A nanobody against an Aquimarina nuclear transport factor 2 family protein

The starting design was a nanobody that set all three binding loops against a nuclear transport factor 2 family protein from Aquimarina. All structures and binding effects described here were computed, not measured.

Target sequence: MKNLEKEANRFLDILVAGDVNAVRDIWHPDGTLEFPFSPKGAWSVEGRDNIVDYFEDAFKRKTPEKFESQSALLMADGEHLFMEFKGYLENNKNEKYTNDYCVLFQFKDDKLFKFREFYNTLIREKYEGQ

Starting nanobody: QVQLVETGGGLVQPGGSLKLSCAASGSVSGIYKAGWYRQAPGKQRELVATMRRYRKPKSEDSVKGRFTISRDNAKNTVYLQMNSLKPEDTAVYYCNAKALSDGRKDYWGQGTQVTVSS

In silico complex, binder last:
């Protein structure tokens, strides 16, 4: 795997663009999207087709306007990257939502294999409860 | 590479209407956001209206209710309908597109002059 931080930022740019075809192109067929600290318990989306369907639906609810990277830590195996960033999103009514994220990325076969997302759940519930 | 060409500017009386067009060509498939900006002499370029995937079009407060952005996907063209024009709307109007390629890219047209005068 070449520059993992560049590849992670490429995926974040895909999310800002809301580009479903680009999501399909970057994900490994056997990839997993994970949410271990969801308020209702850990859950995941397994496999590229399901991940593409997840993001296509998610883009209809809200999309990122930008991300601001705070830190990036490359793991010794050259396959995992930990990133901390702030996300600025808007829903389909242009209502704003800002949150803090930590993500463990794993890359395999030059594709995104794991996206393990930790977000501030109180911030998210406050905005969704409105 | 994306090329943007604005048309539809001109001279109009106060209270009149114009419709600007921005035709996109080249590698247009990656465009995810479009906008209209304007620049009056001696002033900074300012955002007028935007539209993007998955969101309602938005006009800025200075033109809300008077200007509406829209698009025709078949023609790769974005429009700005300008109604109830005022002398303070006089400016060069620029089309902007944001596209995904290798990273996020900004593209600008050359601009079209709108003059609102008696």
């Amino acid at each position: 795997m070449k520059n993992l931080e560049k590849e992670a930022n490429r995926f974040l740019d895909i999310l800002v663009a809301g580009d479903v075809n680009a999501v399909r192109d970057i994900w490994h067929p056997d990839g997993t999207l994970e949410f271990p600290f969801s308020p209702k318990g850990a859950w995941s989306v397994e496999g590229r087709d399901n991940i593409v369907d997840y993001f296509e639906d998610a883009f209809k609810r809200k999309t990122p306007e930008k991300f601001e990277s705070q830190s990036a830590l490359l793991m010794a195996d050259g396959e995992h990257l930990f990133m901390e960033f702030k996300g600025y999103l808007e829903n389909n009514k242009n209502e704003k939502y800002t949150n803090d994220y930590c993500v463990l990325f794993q890359f395999k076969d030059d594709k995104l294999f794991k996206f393990r997302e930790f977000y501030n759940t109180l911030i998210r519930e406050k905005y969704e409860g409105q | 590479q994306v090329q943007l060409v604005e048309t539809g500017g001109g001279l109009v009386q106060p209270g009149g209407s114009l419709k600007l067009s921005c035709a996109a060509s080249g590698s247009v498939s990656g465009i995810y956001k479009a906008g209209w900006y304007r620049q009056a002499p001696g002033k900074q370029r300012e955002l007028v209206a935007t539209m993007r995937r998955y969101r309602k079009p938005k006009s800025e407060d200075s033109v809300k209710g008077r200007f509406t952005i829209s698009r025709d996907n078949a023609k790769n063209t974005v429009y700005l309908q300008m109604n109830s024009l005022k002398p303070e709307d006089t400016a060069v109007y620029y089309c902007n597109a944001k596209a995904l390629s290798d990273g996020r890219k900004d593209y600008w047209g050359q601009g079209t002059q709108v003059t609102v005068s008696s």

Numbering runs sequentially along each chain, without an antibody scheme. The binder's Y32 in CDR1 and L100 and R104 in CDR3 covered a helical patch around target D13, I14, V16 and A17. In CDR2, R52 and R53 hydrogen-bonded to backbone at that helix's end, while Y54 lay against target G18, F59, K60 and T63. Binder K33, R52 and R55 formed salt bridges with target E65, and R55 also reached target E90. Each mutant was made from the best design so far, called the template, and compared with it.

The first mutant, K to N at position 56 and R to I at position 104, was predicted to bind more tightly and became the template. N56 lost backbone hydrogen bonds to target N92 and N94. I104 gave up a salt bridge with target D13 but still rested against D13 and V16. Meanwhile, the backbone of binder S101 and D102 gained hydrogen bonds to target R10, which may have outweighed the losses.

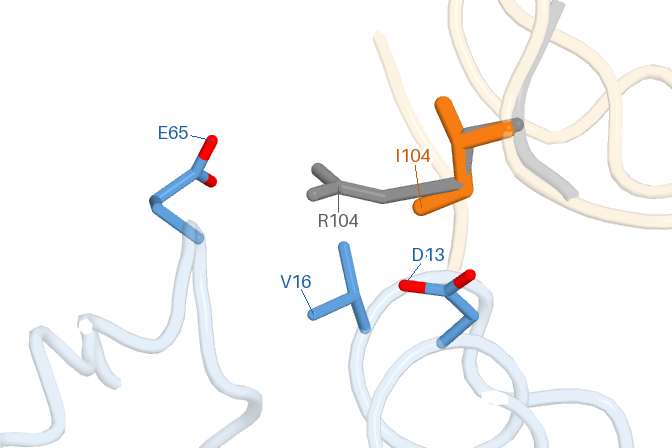
R to I at position 104, with the old side chain gray, the new one orange, and target D13, V16 and E65 blue. Throughout, dashed lines are the polar contacts of just the one model drawn; the description keeps to bonds found in a majority of the models.

With Y to I at position 32, R to N at position 53 and R to S at position 55, predicted binding was far weaker. No reliable pose emerged, leaving the new contacts unknown. Serine could not have reproduced R55's salt bridges to target E65 and E90, though the other edits may also have contributed.

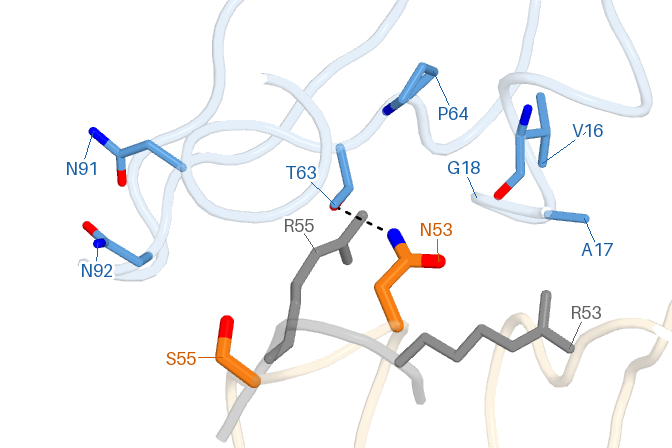
R to S at position 55 and R to N at position 53, near target A17, G18, T63 and N92.

R to Y at position 55 with D to W at position 102 was computed to be strongly unfavorable. This mutant could not be placed with confidence either. Tyrosine removed the charge facing the target's glutamates, and tryptophan added bulk where the CDR3 backbone had met target R10. Either could have been responsible.

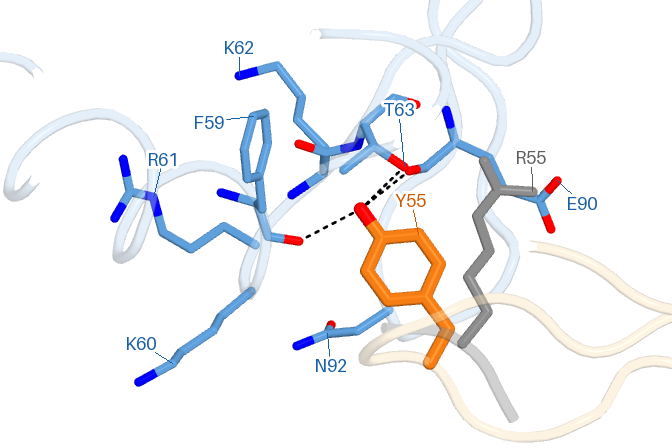
R to Y at position 55, with target F59, T63, E90 and N92.

The mutant carrying Y to T at position 32 and L to V at position 100 greatly underperformed in silico. Y32 had covered target V16 and A17, and L100 had covered target D13, I14, A17 and D19. The new pose was uncertain, but the shorter, beta-branched replacements plausibly lacked the reach to bury this patch.

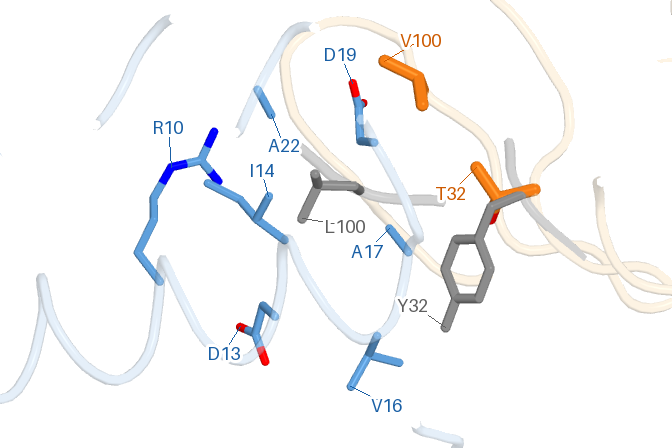
L to V at position 100 and Y to T at position 32, overlaid on the template's pose beside target D13, I14, V16 and A17.

R to N at position 52 and L to W at position 100 gave much weaker predicted binding. R52 had bonded to the backbone of target V16 and paired with E65, whereas N52 only grazed target T63. W100 kept leucine's partners and added target R10 and A22, but the neighboring CDR3 backbone lost its bonds to R10. Wider coverage apparently did not repay the missing polar contacts.

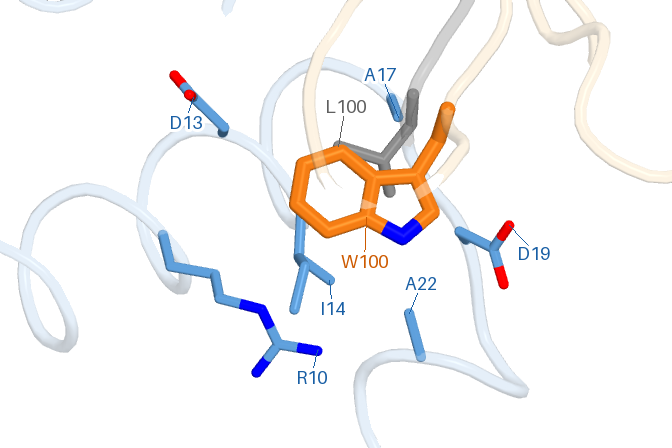
L to W at position 100, among target R10, D13, I14, A17, D19 and A22.

S to G at position 101 with K to Q at position 105 outperformed the template in silico and replaced it. Neither new CDR3 residue held a steady contact, and the bonds to target R10 disappeared. In CDR2, however, N56 recovered the backbone bonds to target N92 and N94, and R55 settled against N92. Glycine's flexibility may have let the binder reseat, although that edit was not tested alone.

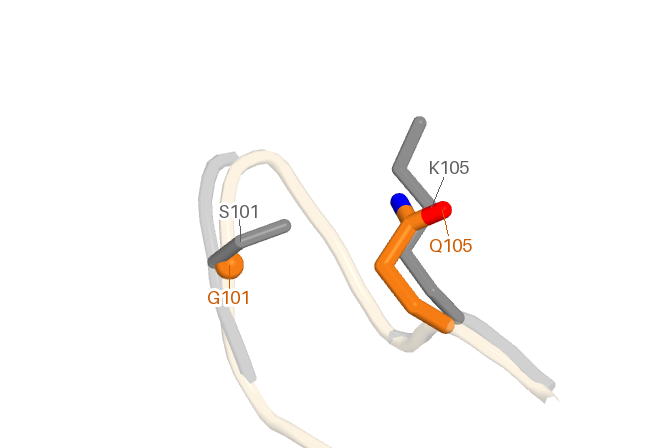
S to G at position 101 and K to Q at position 105, with no target residue near enough to draw.

The next mutant, Y to H at position 32 and R to S at position 53, was predicted to bind far more weakly. It had no dependable pose. Histidine offered a smaller, more polar ring to target V16 and A17, and serine was probably too short to keep R53's bond to the A17 backbone.

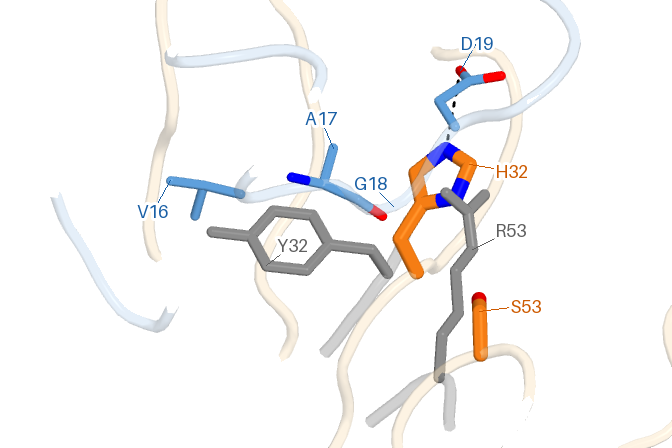
Y to H at position 32 and R to S at position 53, beside target V16, A17, G18 and D19.

R to E at position 55 with N to Q at position 56 was computed to be highly unfavorable. E55 retained a hydrogen bond to target T63 but lost the salt bridges with E65 and E90, which probably now repelled it. Q56 let go of target N92 and N94, and binder Y54 slipped from target G18 and T63, suggesting a disturbance along CDR2.

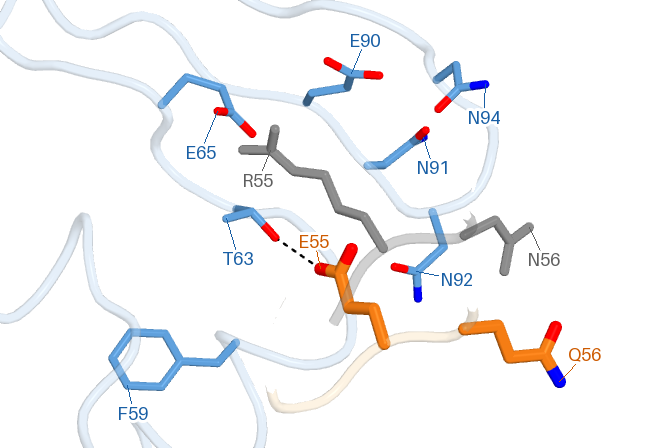
R to E at position 55 and N to Q at position 56, with target T63, E65, E90, N92 and N94.

After Y to K at position 32 and Y to L at position 54, predicted binding was far weaker. No trustworthy placement was found. Both edits removed broad aromatic surfaces, one from target V16 and A17 and the other from around target F59, so poorer packing was a likely cause.

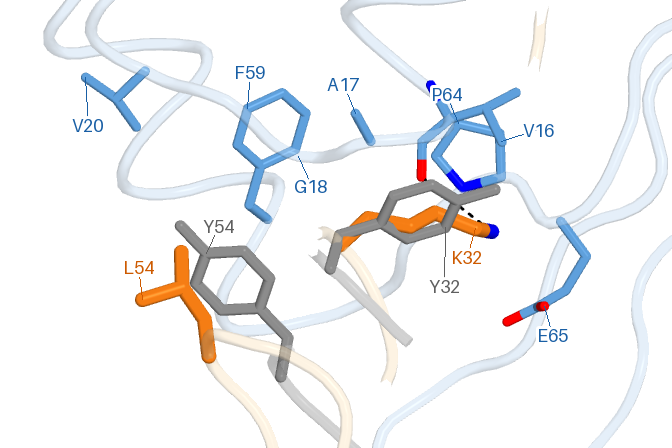
Y to L at position 54 and Y to K at position 32, near target V16, A17, G18 and F59.

A mutant combining A to Y at position 34, N to E at position 56 and Q to K at position 105 was predicted to bind more tightly, and became the template. E56 kept the backbone bonds to target N92 and N94 and added contact with target K93, whose positive charge may suit a glutamate. Binder Y34 and the restored K105 made no steady target contact, though indirect contributions remained possible.

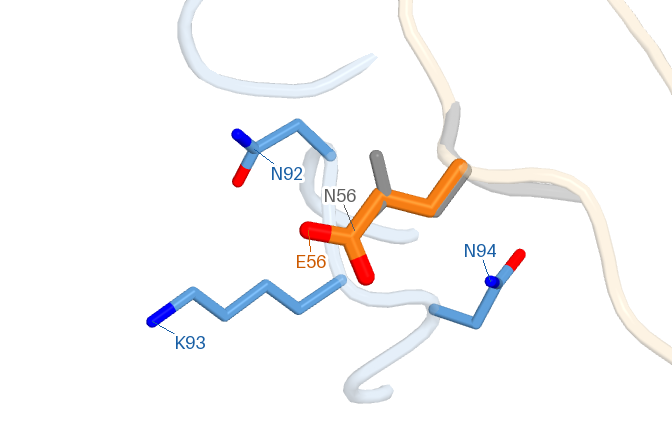
N to E at position 56, beside target N92, K93 and N94.

K to A at position 33, E to K at position 56 and K to R at position 58 together underperformed in silico. A33 lost the salt bridge to target E65, and K56 merely brushed target N92 and N94. R58 exchanged contact with target N94 for a salt bridge to target E90, apparently too little to compensate.

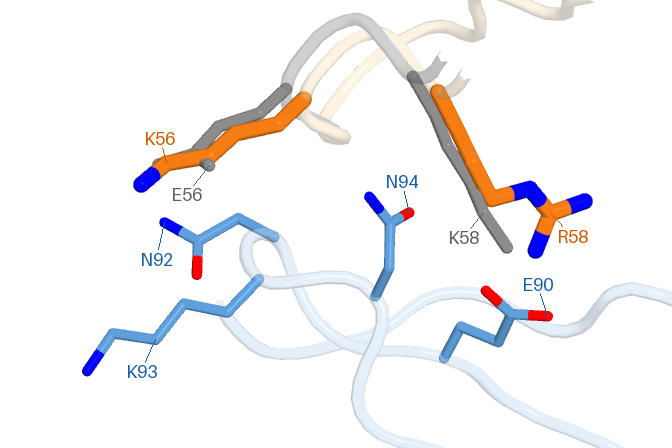
E to K at position 56 and K to R at position 58, with target E90, N92, K93 and N94.

Y to F at position 32, E to A at position 56 and K to R at position 58 were computed to be unfavorable in combination. F32 preserved the packing against target V16 and A17, and R58 again paired with target E90. A56 lost the backbone bonds and the contact with target K93, making release of that target loop the likeliest explanation.

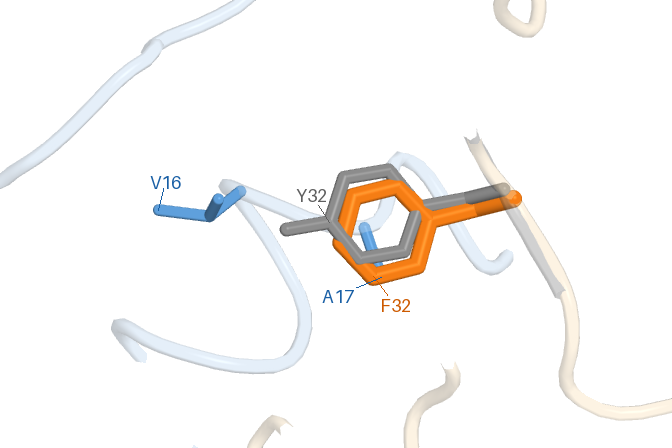
Y to F at position 32, against target V16 and A17.

With R to N at position 52 and P to L at position 57, the nanobody was predicted to bind much more weakly. N52 bonded to target T63 instead of bridging V16 and E65. L57 gained a backbone bond to target N94, but binder Y54 and R55 each lost part of their hold, and binder K58 approached the like-charged target K96. Both mutants with N52 had fared poorly, suggesting that arginine's reach helped seat CDR2.

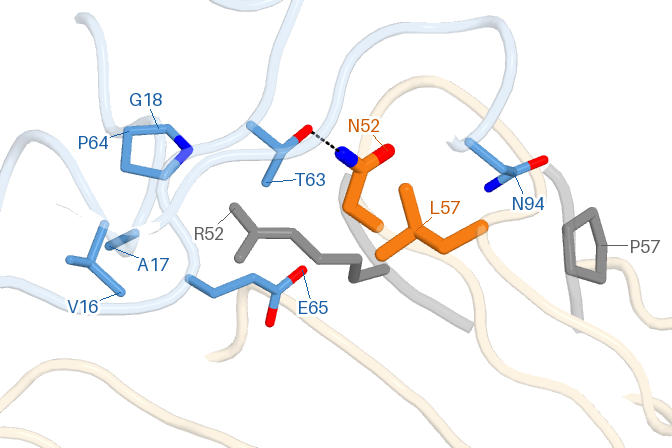
R to N at position 52 and P to L at position 57, with target V16, T63, E65 and N94.

R to Q at position 53 and I to L at position 104 left predicted binding about unchanged, and the template was kept. Q53 lost the bond to target A17, and binder R52 lost its salt bridge to target E65, while L104 touched target V16 as well as D13. Either the lost contacts mattered little or the added packing offset them.

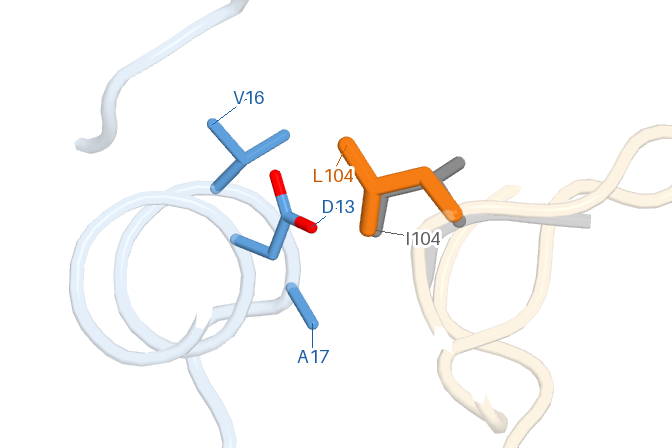
I to L at position 104, near target D13, V16 and A17.

Y to L at position 54 with I to R at position 104 underperformed by a wide margin in silico. L54 touched only target F59, giving up G18, K60 and T63, while R104 regained its salt bridge to target D13. The shrunken footprint at position 54 seemed the larger cost, although the edits were not separated.

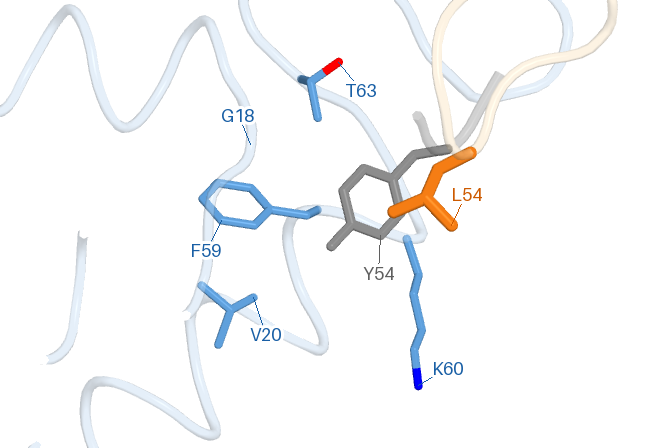
Y to L at position 54, among target G18, V20, F59, K60 and T63.

The best design was the last template, which differed from the start by Y34, E56, G101 and I104. Its modelled interface was confident, and its predicted binding was far stronger than the starting design's.

Final nanobody: QVQLVETGGGLVQPGGSLKLSCAASGSVSGIYKYGWYRQAPGKQRELVATMRRYREPKSEDSVKGRFTISRDNAKNTVYLQMNSLKPEDTAVYYCNAKALGDGIKDYWGQGTQVTVSS

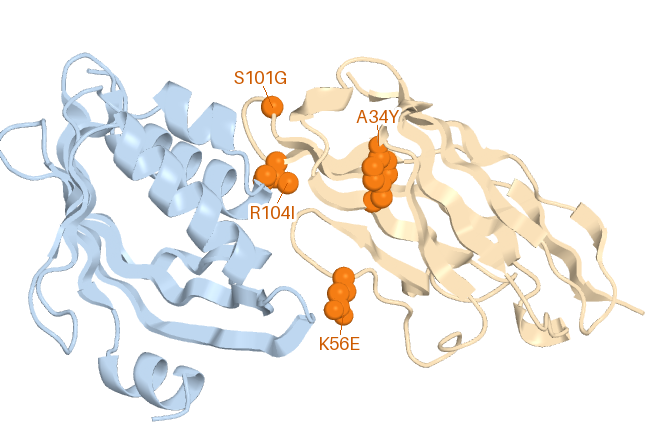
The whole final complex, with the target pale blue, the binder pale orange and side chains that differ from the start as orange spheres.

Overall, the predictions favored a binder that covered the target's helical patch with an aromatic ring at position 32, leucine at 100 and isoleucine or leucine at 104, and that set tyrosine 54 against target F59 and its neighbors. They favored long, positive side chains at binder positions 33, 52 and 55, facing target E65 and E90, and a backbone at position 56 bonded to the target's N92 to N94 loop, with glutamate beside K93. Binder position 53 appeared more tolerant. Since edits always came in groups, these preferences remained inferences. The changes to avoid, by the same predictions, were small or polar replacements for Y32, leucine for Y54, and removal of R52 or R55, which no added contact elsewhere made up for.